# Nanobody replacements against a PemK-like, MazF-like toxin

Target, a type II toxin-antitoxin system toxin from Sinimarinibacterium: MSAAPAPFPKPAAADVVLCRFPTDLVRPAPGIKDRPAIILKVLDPAPGDASQAFRVVVCYGTSNRARLYPHEFEITRHDHPDEYARAGLSSDTKFSLRQLVTLPYTDEWFALPRHPLFGQTPKLGELHPQSMPRLTTAYRHSGR

Starting nanobody (VHH): EVQLVESGGGLVQAGGSLRLSCVASGIDEEESNWAWYRQPPGNERDWVATISNTNTQGADSVKGRFTVSRDNAKNTLYLQMNSLEPEDTATYYCWDLNEIIWGQGTLVTVSS

The predicted pose of the binder on its target:
Amino acid sequence: MSAAPAPFPKPAAADVVLCRFPTDLVRPAPGIKDRPAIILKVLDPAPGDASQAFRVVVCYGTSNRARLYPHEFEITRHDHPDEYARAGLSSDTKFSLRQLVTLPYTDEWFALPRHPLFGQTPKLGELHPQSMPRLTTAYRHSGR
Amino acid sequence: EVQLVESGGGLVQAGGSLRLSCVASGIDEEESNWAWYRQPPGNERDWVATISNTNTQGADSVKGRFTVSRDNAKNTLYLQMNSLEPEDTATYYCWDLNEIIWGQGTLVTVSS
């Protein structure tokens, strides 16, 4: 039998984390590419879940910025230097508020950053509060 | 449904003080991050201050002058604004991270 996924400590909403974000949200499986993702909400462990992992509602980030849709917002080094640094981003990133997924906060779905300064959790950083107006606008355009 | 209703805005002379209130209706979680933002005339909405449980942060532009606090029994977020300057003139908005929602805003005008 394979080992059960190991849970990470409880995160906070607005944390930016390294996520194996699924490409198929109907039958989700961990993605092969690690992506920055924003935790929008933290939920208690599912009843009966032996791992006792917290669950997180996340939206994904991508460096593919060929187009910016109304349900998306960007954090870039040039236009948003403090937001970029605080989020722990390594490239200019857009986030989509349309593709939300709830995932167990475990090593199955979340990766450790490779750089030793990030510690032993998936956390890259946190959203700067100045990112929230653009996030809120994107969220309202997502069909929520 | 959660709604946020700001109050306490008005006209005040430079150097004066005001206290803004934001009452949340519906159900509010103690672990929710509440925040104040402001929108000066003709400008984008800027962050002012955030409270999460008992921890607070404020923007550099208001540090030392504005204090955010909460009264969980009344589901109310406060912004105490001291040493007001004309550049503090803006519509002030309450914001809640849990619901990702704005209030309607309350206008603060600081005259010289």

The site centres on a helical stretch of the target, from Pro129 to Tyr139. Binder framework residues Tyr37, Arg45, Trp47 and Trp102 cover much of it, joined by Trp95 and Ile100 of CDR3. Nearby, binder Leu97 rests on target Ala13, while binder Gln57 hydrogen-bonds to target Arg86 and binder Glu31 pairs with target Lys10.

All structures and binding effects here are a model's predictions, not measurements. Numbering is sequential along each chain, with no antibody scheme. Each variant is made from, and compared with, the working design, meaning the best so far.

## p.Thr50Leu, p.Gln57Phe and p.Glu99Leu

Model output for p.Thr50Leu, p.Gln57Phe and p.Glu99Leu: severely impaired binding, with no reliable pose. In the starting binder, Thr50 (CDR2) grazes target Pro129 and Glu99 (CDR3) grazes target Tyr139 and Arg140. Phenylalanine cannot keep Gln57's hydrogen bond to target Arg86, but the effects of these hydrophobic replacements cannot be separated.

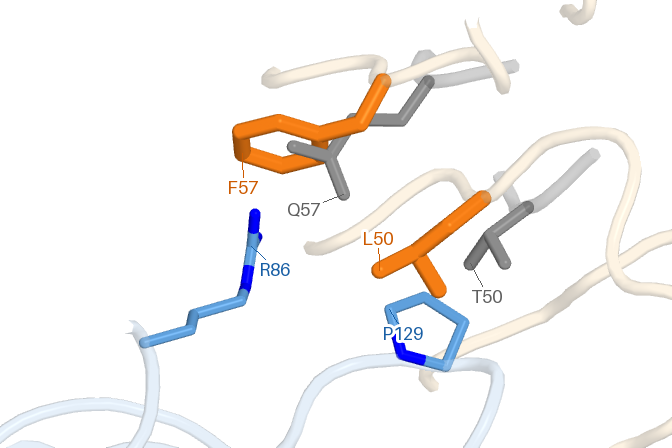
Binder p.Gln57Phe and p.Thr50Leu near target Arg86 and Pro129, with old side chains gray, new ones orange and target residues blue. These views use one predicted model apiece and draw its polar contacts as dashes; only those that persist from model to model count as bonds in the text.

## p.Thr50Ile, p.Gln57Asn and p.Glu99Arg

The model suggests that p.Thr50Ile, p.Gln57Asn and p.Glu99Arg leave affinity far lower, again without a dependable pose. Asparagine may be too short to reach target Arg86, and arginine at 99 puts positive charge near target Arg140. Both variants so far also replace binder Thr50.

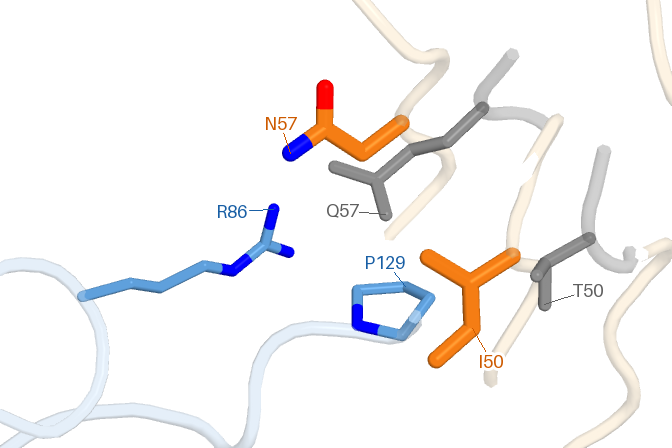
Binder p.Thr50Ile and p.Gln57Asn near target Arg86 and Pro129.

## p.Thr50Asp

On its own, p.Thr50Asp is predicted to disfavor complex formation strongly, and the model cannot place the binder with confidence. Threonine's light touch on target Pro129 does not explain so large an effect. The position may have little room for either charge or extra bulk, which would also fit the leucine and isoleucine variants.

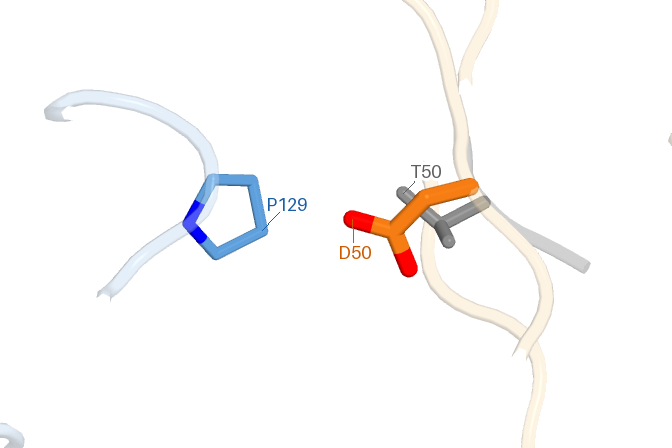
Binder p.Thr50Asp near target Pro129.

## p.Glu99Thr, p.Ile100Ser and p.Ile101Pro

After p.Glu99Thr, p.Ile100Ser and p.Ile101Pro, the binder is expected to bind much more loosely, and its pose is uncertain. Of these CDR3 residues, Ile100 does most, packing against target Leu135, Thr136 and Tyr139 and hydrogen-bonding through its backbone to Arg140. Serine offers little nonpolar surface, and proline may distort the loop. Either could contribute.

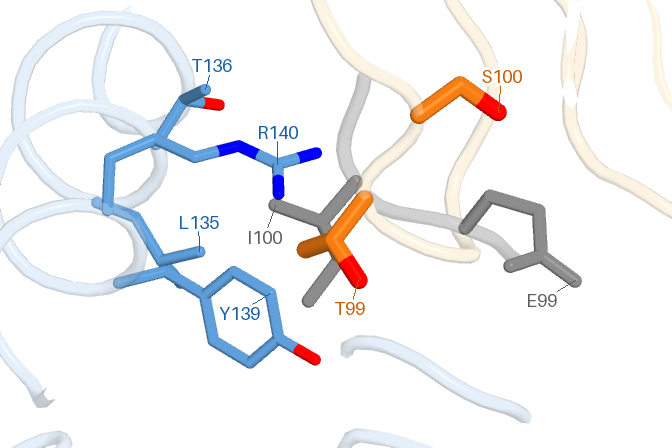
Binder p.Ile100Ser and p.Glu99Thr, overlaid on the earlier pose, near target Leu135, Thr136, Tyr139 and Arg140.

## p.Asn55Arg

With p.Asn55Arg, predicted binding comes out stronger than for the working design. Asn55 in CDR2 has no lasting contact, whereas the longer, positive arginine forms a salt bridge with target Glu126. That new pairing probably explains the gain, and Arg55 is carried forward.

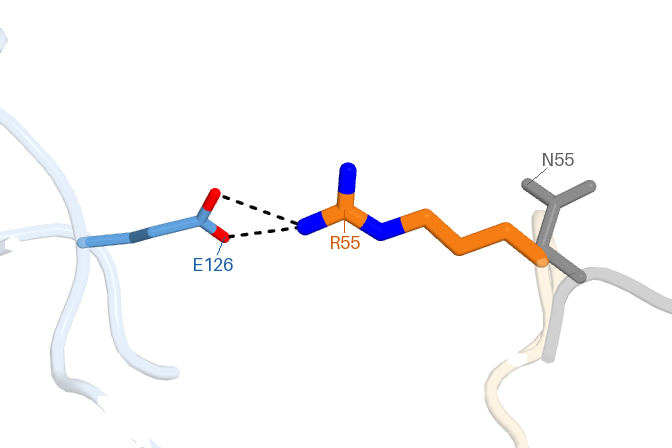
Binder p.Asn55Arg near target Glu126.

## p.Ile100Phe

Model output for p.Ile100Phe: impaired binding. The ring keeps target Leu135 and Tyr139 and trades Thr136 for Leu40, while binder Leu97 picks up target Met132. Despite the new contacts, a bulky, flat side chain seems to fit here less well than an aliphatic one. Ile100 stays.

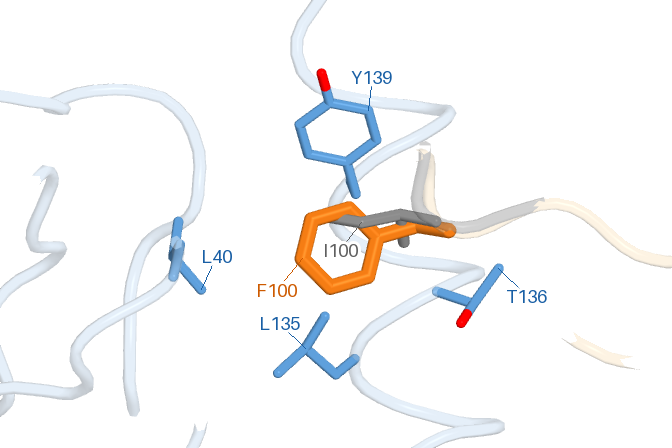
Binder p.Ile100Phe near target Leu40, Leu135, Thr136 and Tyr139.

## p.Arg55Lys, p.Trp95Ser and p.Asn98Tyr

The model suggests that p.Arg55Lys, p.Trp95Ser and p.Asn98Tyr leave affinity far lower, with no trustworthy pose. Lysine keeps the charge that pairs with target Glu126, and binder Asn98 only brushes target Lys41. Trp95, however, lies against target Met132 and hydrogen-bonds to Thr136. Losing its bulk is a plausible cause, though not an isolated one.

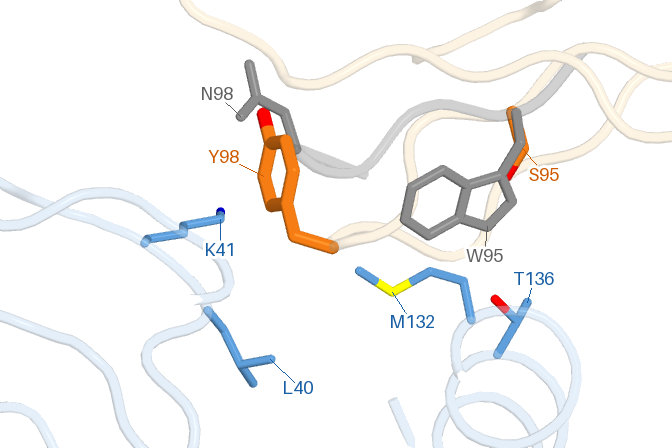
Binder p.Asn98Tyr and p.Trp95Ser, overlaid on the earlier pose, near target Leu40, Lys41, Met132 and Thr136.

## p.Leu97Lys

The replacement p.Leu97Lys is predicted to disfavor complex formation heavily, and no convincing pose emerges. Leu97 in CDR3 sits on target Ala13, close to Ala14 and Leu40. Burying a charge among these nonpolar residues is presumably costly.

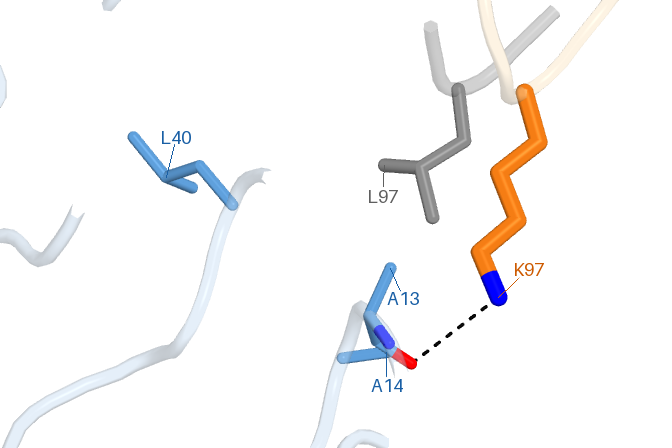
Binder p.Leu97Lys near target Ala13, Ala14 and Leu40.

## p.Asn33Arg and p.Leu97Met

After p.Asn33Arg and p.Leu97Met, the binder is predicted to bind more tightly. In CDR1, Asn33 hardly meets target Ala13, but arginine hydrogen-bonds to its backbone. Methionine keeps leucine's contact with Ala13 and extends to target Ala14, Leu40 and Met132, as suits a flexible, nonpolar chain. Either replacement may contribute, and both enter the working design.

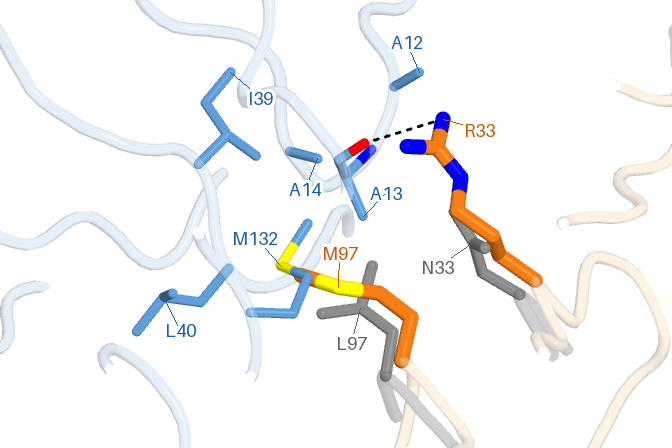
Binder p.Leu97Met and p.Asn33Arg near target Ala12, Ala13, Ala14, Ile39, Leu40 and Met132.

## p.Asn98Glu

With p.Asn98Glu, predicted binding comes out about equal to the working design. Glutamate could in principle pair with target Lys41, but like asparagine it only skims that residue. Asn98 stays.

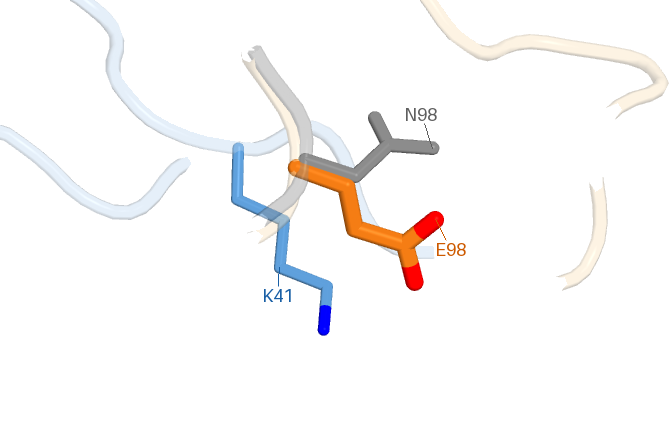
Binder p.Asn98Glu near target Lys41.

## p.Asn53Gly

Model output for p.Asn53Gly: essentially unaltered binding. Neither residue at this CDR2 position holds a contact with the target, so removing the side chain appears to cost little. Asn53 is retained.

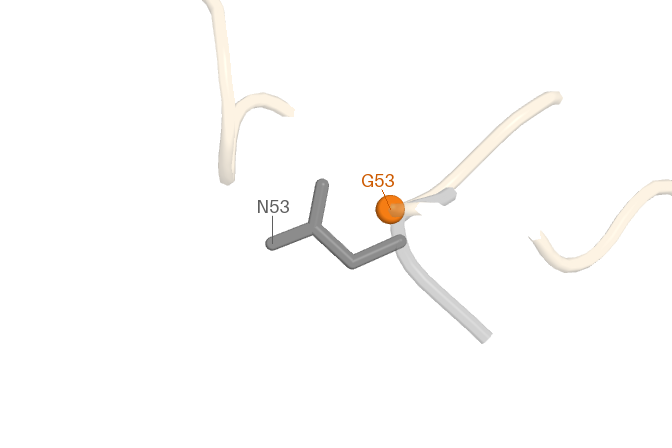
Binder p.Asn53Gly, with no target residue close enough to draw.

## p.Trp95Leu

The model suggests that p.Trp95Leu leaves affinity roughly where it was. Leucine still covers target Met132, and binder Trp102 takes over hydrogen bonding to target Thr136. Neighbours shift too: binder Met97 trades target Ala13 and Ala14 for Pro129, binder Arg33 settles against Ala13, and binder Tyr37 leaves Met132. Set beside the serine variant, this suggests that nonpolar bulk matters more than the indole itself. Trp95 stays.

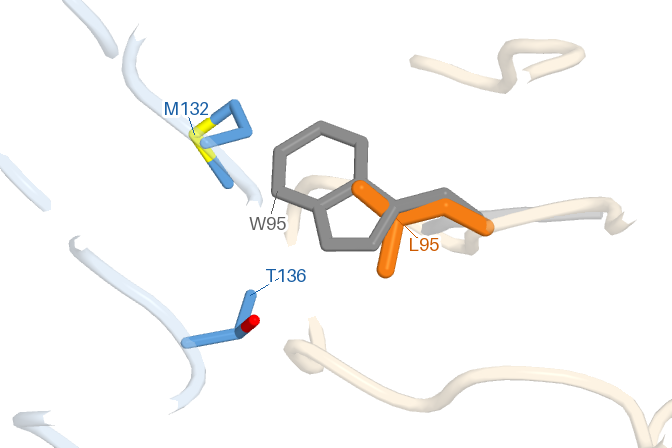
Binder p.Trp95Leu near target Met132 and Thr136.

## p.Arg55Ile, p.Gln57Tyr and p.Ile100Leu

Together, p.Arg55Ile, p.Gln57Tyr and p.Ile100Leu are expected to leave complex formation about unaffected, and none is kept. Isoleucine gives up the salt bridge to target Glu126, which may matter less now that binder Arg33 and Met97 are present. Gln57 by now only grazes target Arg86, and tyrosine grazes Pro129 instead. Leu100 holds target Leu135 and Tyr139 but not Thr136, so losing Thr136 probably does not by itself explain the phenylalanine result.

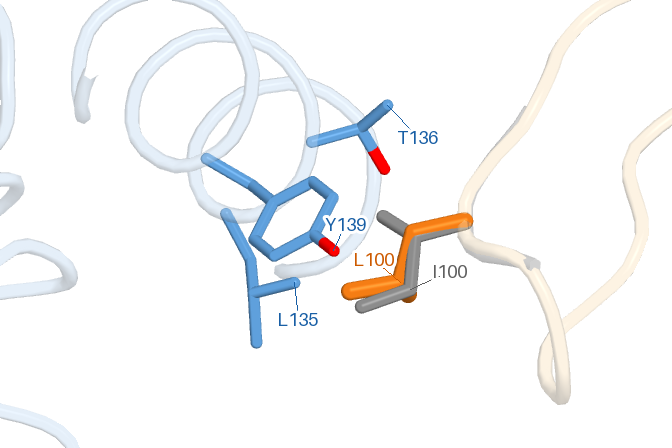
Binder p.Ile100Leu near target Leu135, Thr136 and Tyr139.

## p.Ser52Phe, p.Thr54Glu and p.Gln57Glu

After p.Ser52Phe, p.Thr54Glu and p.Gln57Glu in CDR2, the binder is predicted to bind more tightly. Phe52 reaches target Ala12, where serine makes no contact. Glu57 resembles glutamine in size but is charged, turning a faint touch on target Arg86 into a salt bridge. Position 54 stays out of contact. The gain plausibly comes from 52, 57 or both, and all three replacements are carried forward.

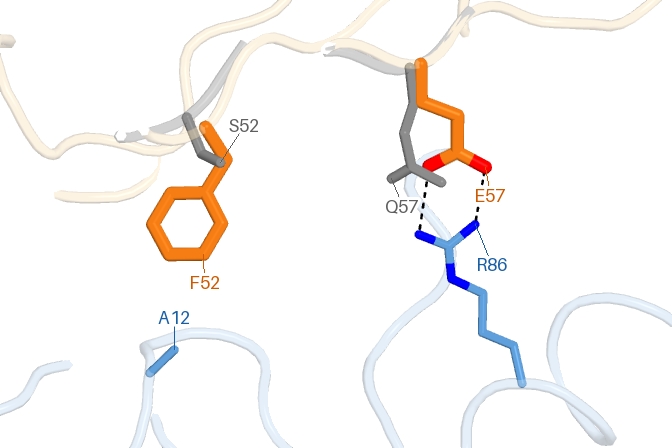
Binder p.Gln57Glu and p.Ser52Phe near target Ala12 and Arg86.

## p.Arg33Asn, p.Phe52Val and p.Met97Ile

With p.Arg33Asn, p.Phe52Val and p.Met97Ile, predicted binding comes out far weaker than for the working design. Binder Arg33 by now bonds to the target's Ala13 backbone, leans on Ala14 and forms a salt bridge with Glu126, while asparagine merely brushes Ala13. Val52 falls short of target Ala12. Ile97 keeps target Ala13 and Ala14 but loses Leu40 and Met132. Each new side chain is shorter, suggesting that reach matters, though their shares of the loss are unknown.

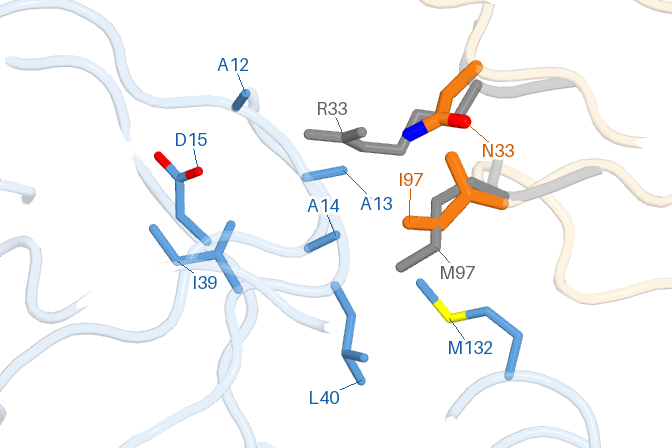
Binder p.Met97Ile and p.Arg33Asn near target Ala12, Ala13, Ala14, Asp15, Ile39, Leu40 and Met132.

## p.Glu31Asp and p.Ser32Asp

Model output for p.Glu31Asp and p.Ser32Asp: little change in binding. Glu31's initial salt bridge with target Lys10 is already absent from the working design, and neither CDR1 position engages the target before or after replacement. Neither aspartate is adopted.

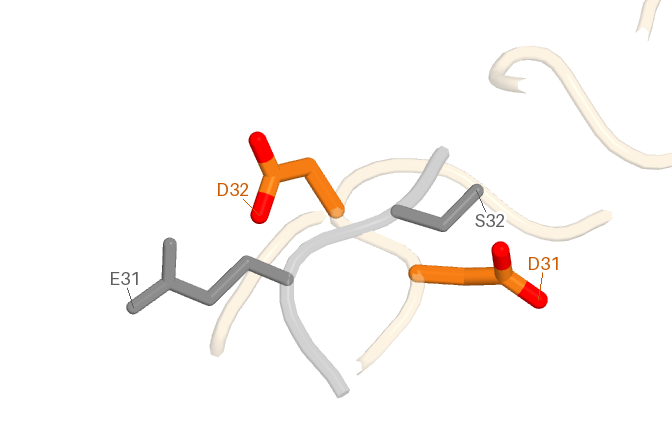
Binder p.Glu31Asp and p.Ser32Asp, with the old binder overlaid on the new pose and no target residue close enough to draw.

## p.Trp34Met and p.Arg55Lys

The model suggests that p.Trp34Met and p.Arg55Lys leave affinity about where it was. Neither position has a stable target contact in either design. Target Glu126 now pairs with binder Arg33, which may explain the tolerance at 55. The working design is unchanged.

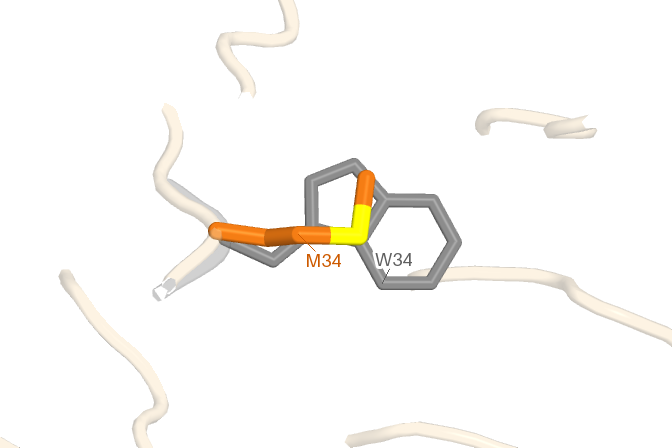
Binder p.Trp34Met, with no target residue close enough to draw.

## The final design

The best design carries p.Asn33Arg, p.Ser52Phe, p.Thr54Glu, p.Asn55Arg, p.Gln57Glu and p.Leu97Met. It is predicted to bind far better than the starting nanobody, and its interface is modelled with confidence.

Final sequence: EVQLVESGGGLVQAGGSLRLSCVASGIDEEESRWAWYRQPPGNERDWVATIFNERTEGADSVKGRFTVSRDNAKNTLYLQMNSLEPEDTATYYCWDMNEIIWGQGTLVTVSS

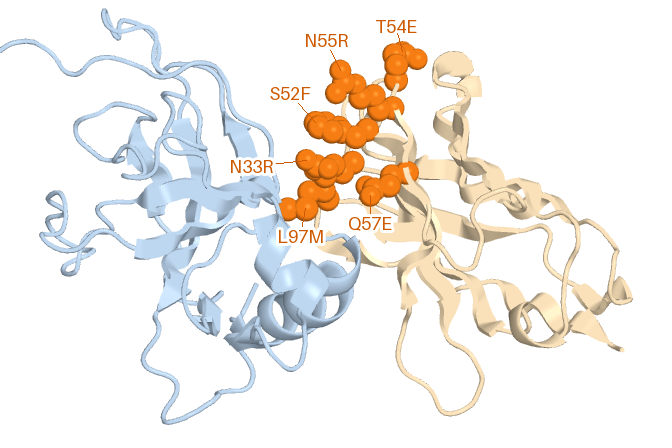
The final complex, with the target pale blue, the binder pale orange and side chains that differ from the start as orange spheres.

## What this target wants

The predictions favor a largely nonpolar face over the target's Pro129 to Tyr139 stretch. Binder Tyr37, Arg45, Trp47 and Trp102 form its framework part, although no variant tests them. In CDR3, the model prefers hydrophobic bulk at 95 (tryptophan or leucine) over target Met132, and an aliphatic side chain at 100 against target Leu135 and Tyr139. A long, flexible methionine at 97 links the target's Ala13, Ala14, Leu40 and Met132.

Around this core, the favored designs offer an arginine to target Glu126, first from binder position 55 and finally from 33, where it also bonds to the Ala13 backbone. They place glutamate at 57 opposite target Arg86 and phenylalanine at 52 against target Ala12. Binder positions 31, 32, 34, 53 and 98, and eventually 55, tolerate at least some replacement.

The predictions argue against replacing Thr50, putting lysine at 97 or phenylalanine at 100, and shortening 33, 52 and 97 together. Serine at 95 or 100 also looks risky, though each is seen only alongside other replacements.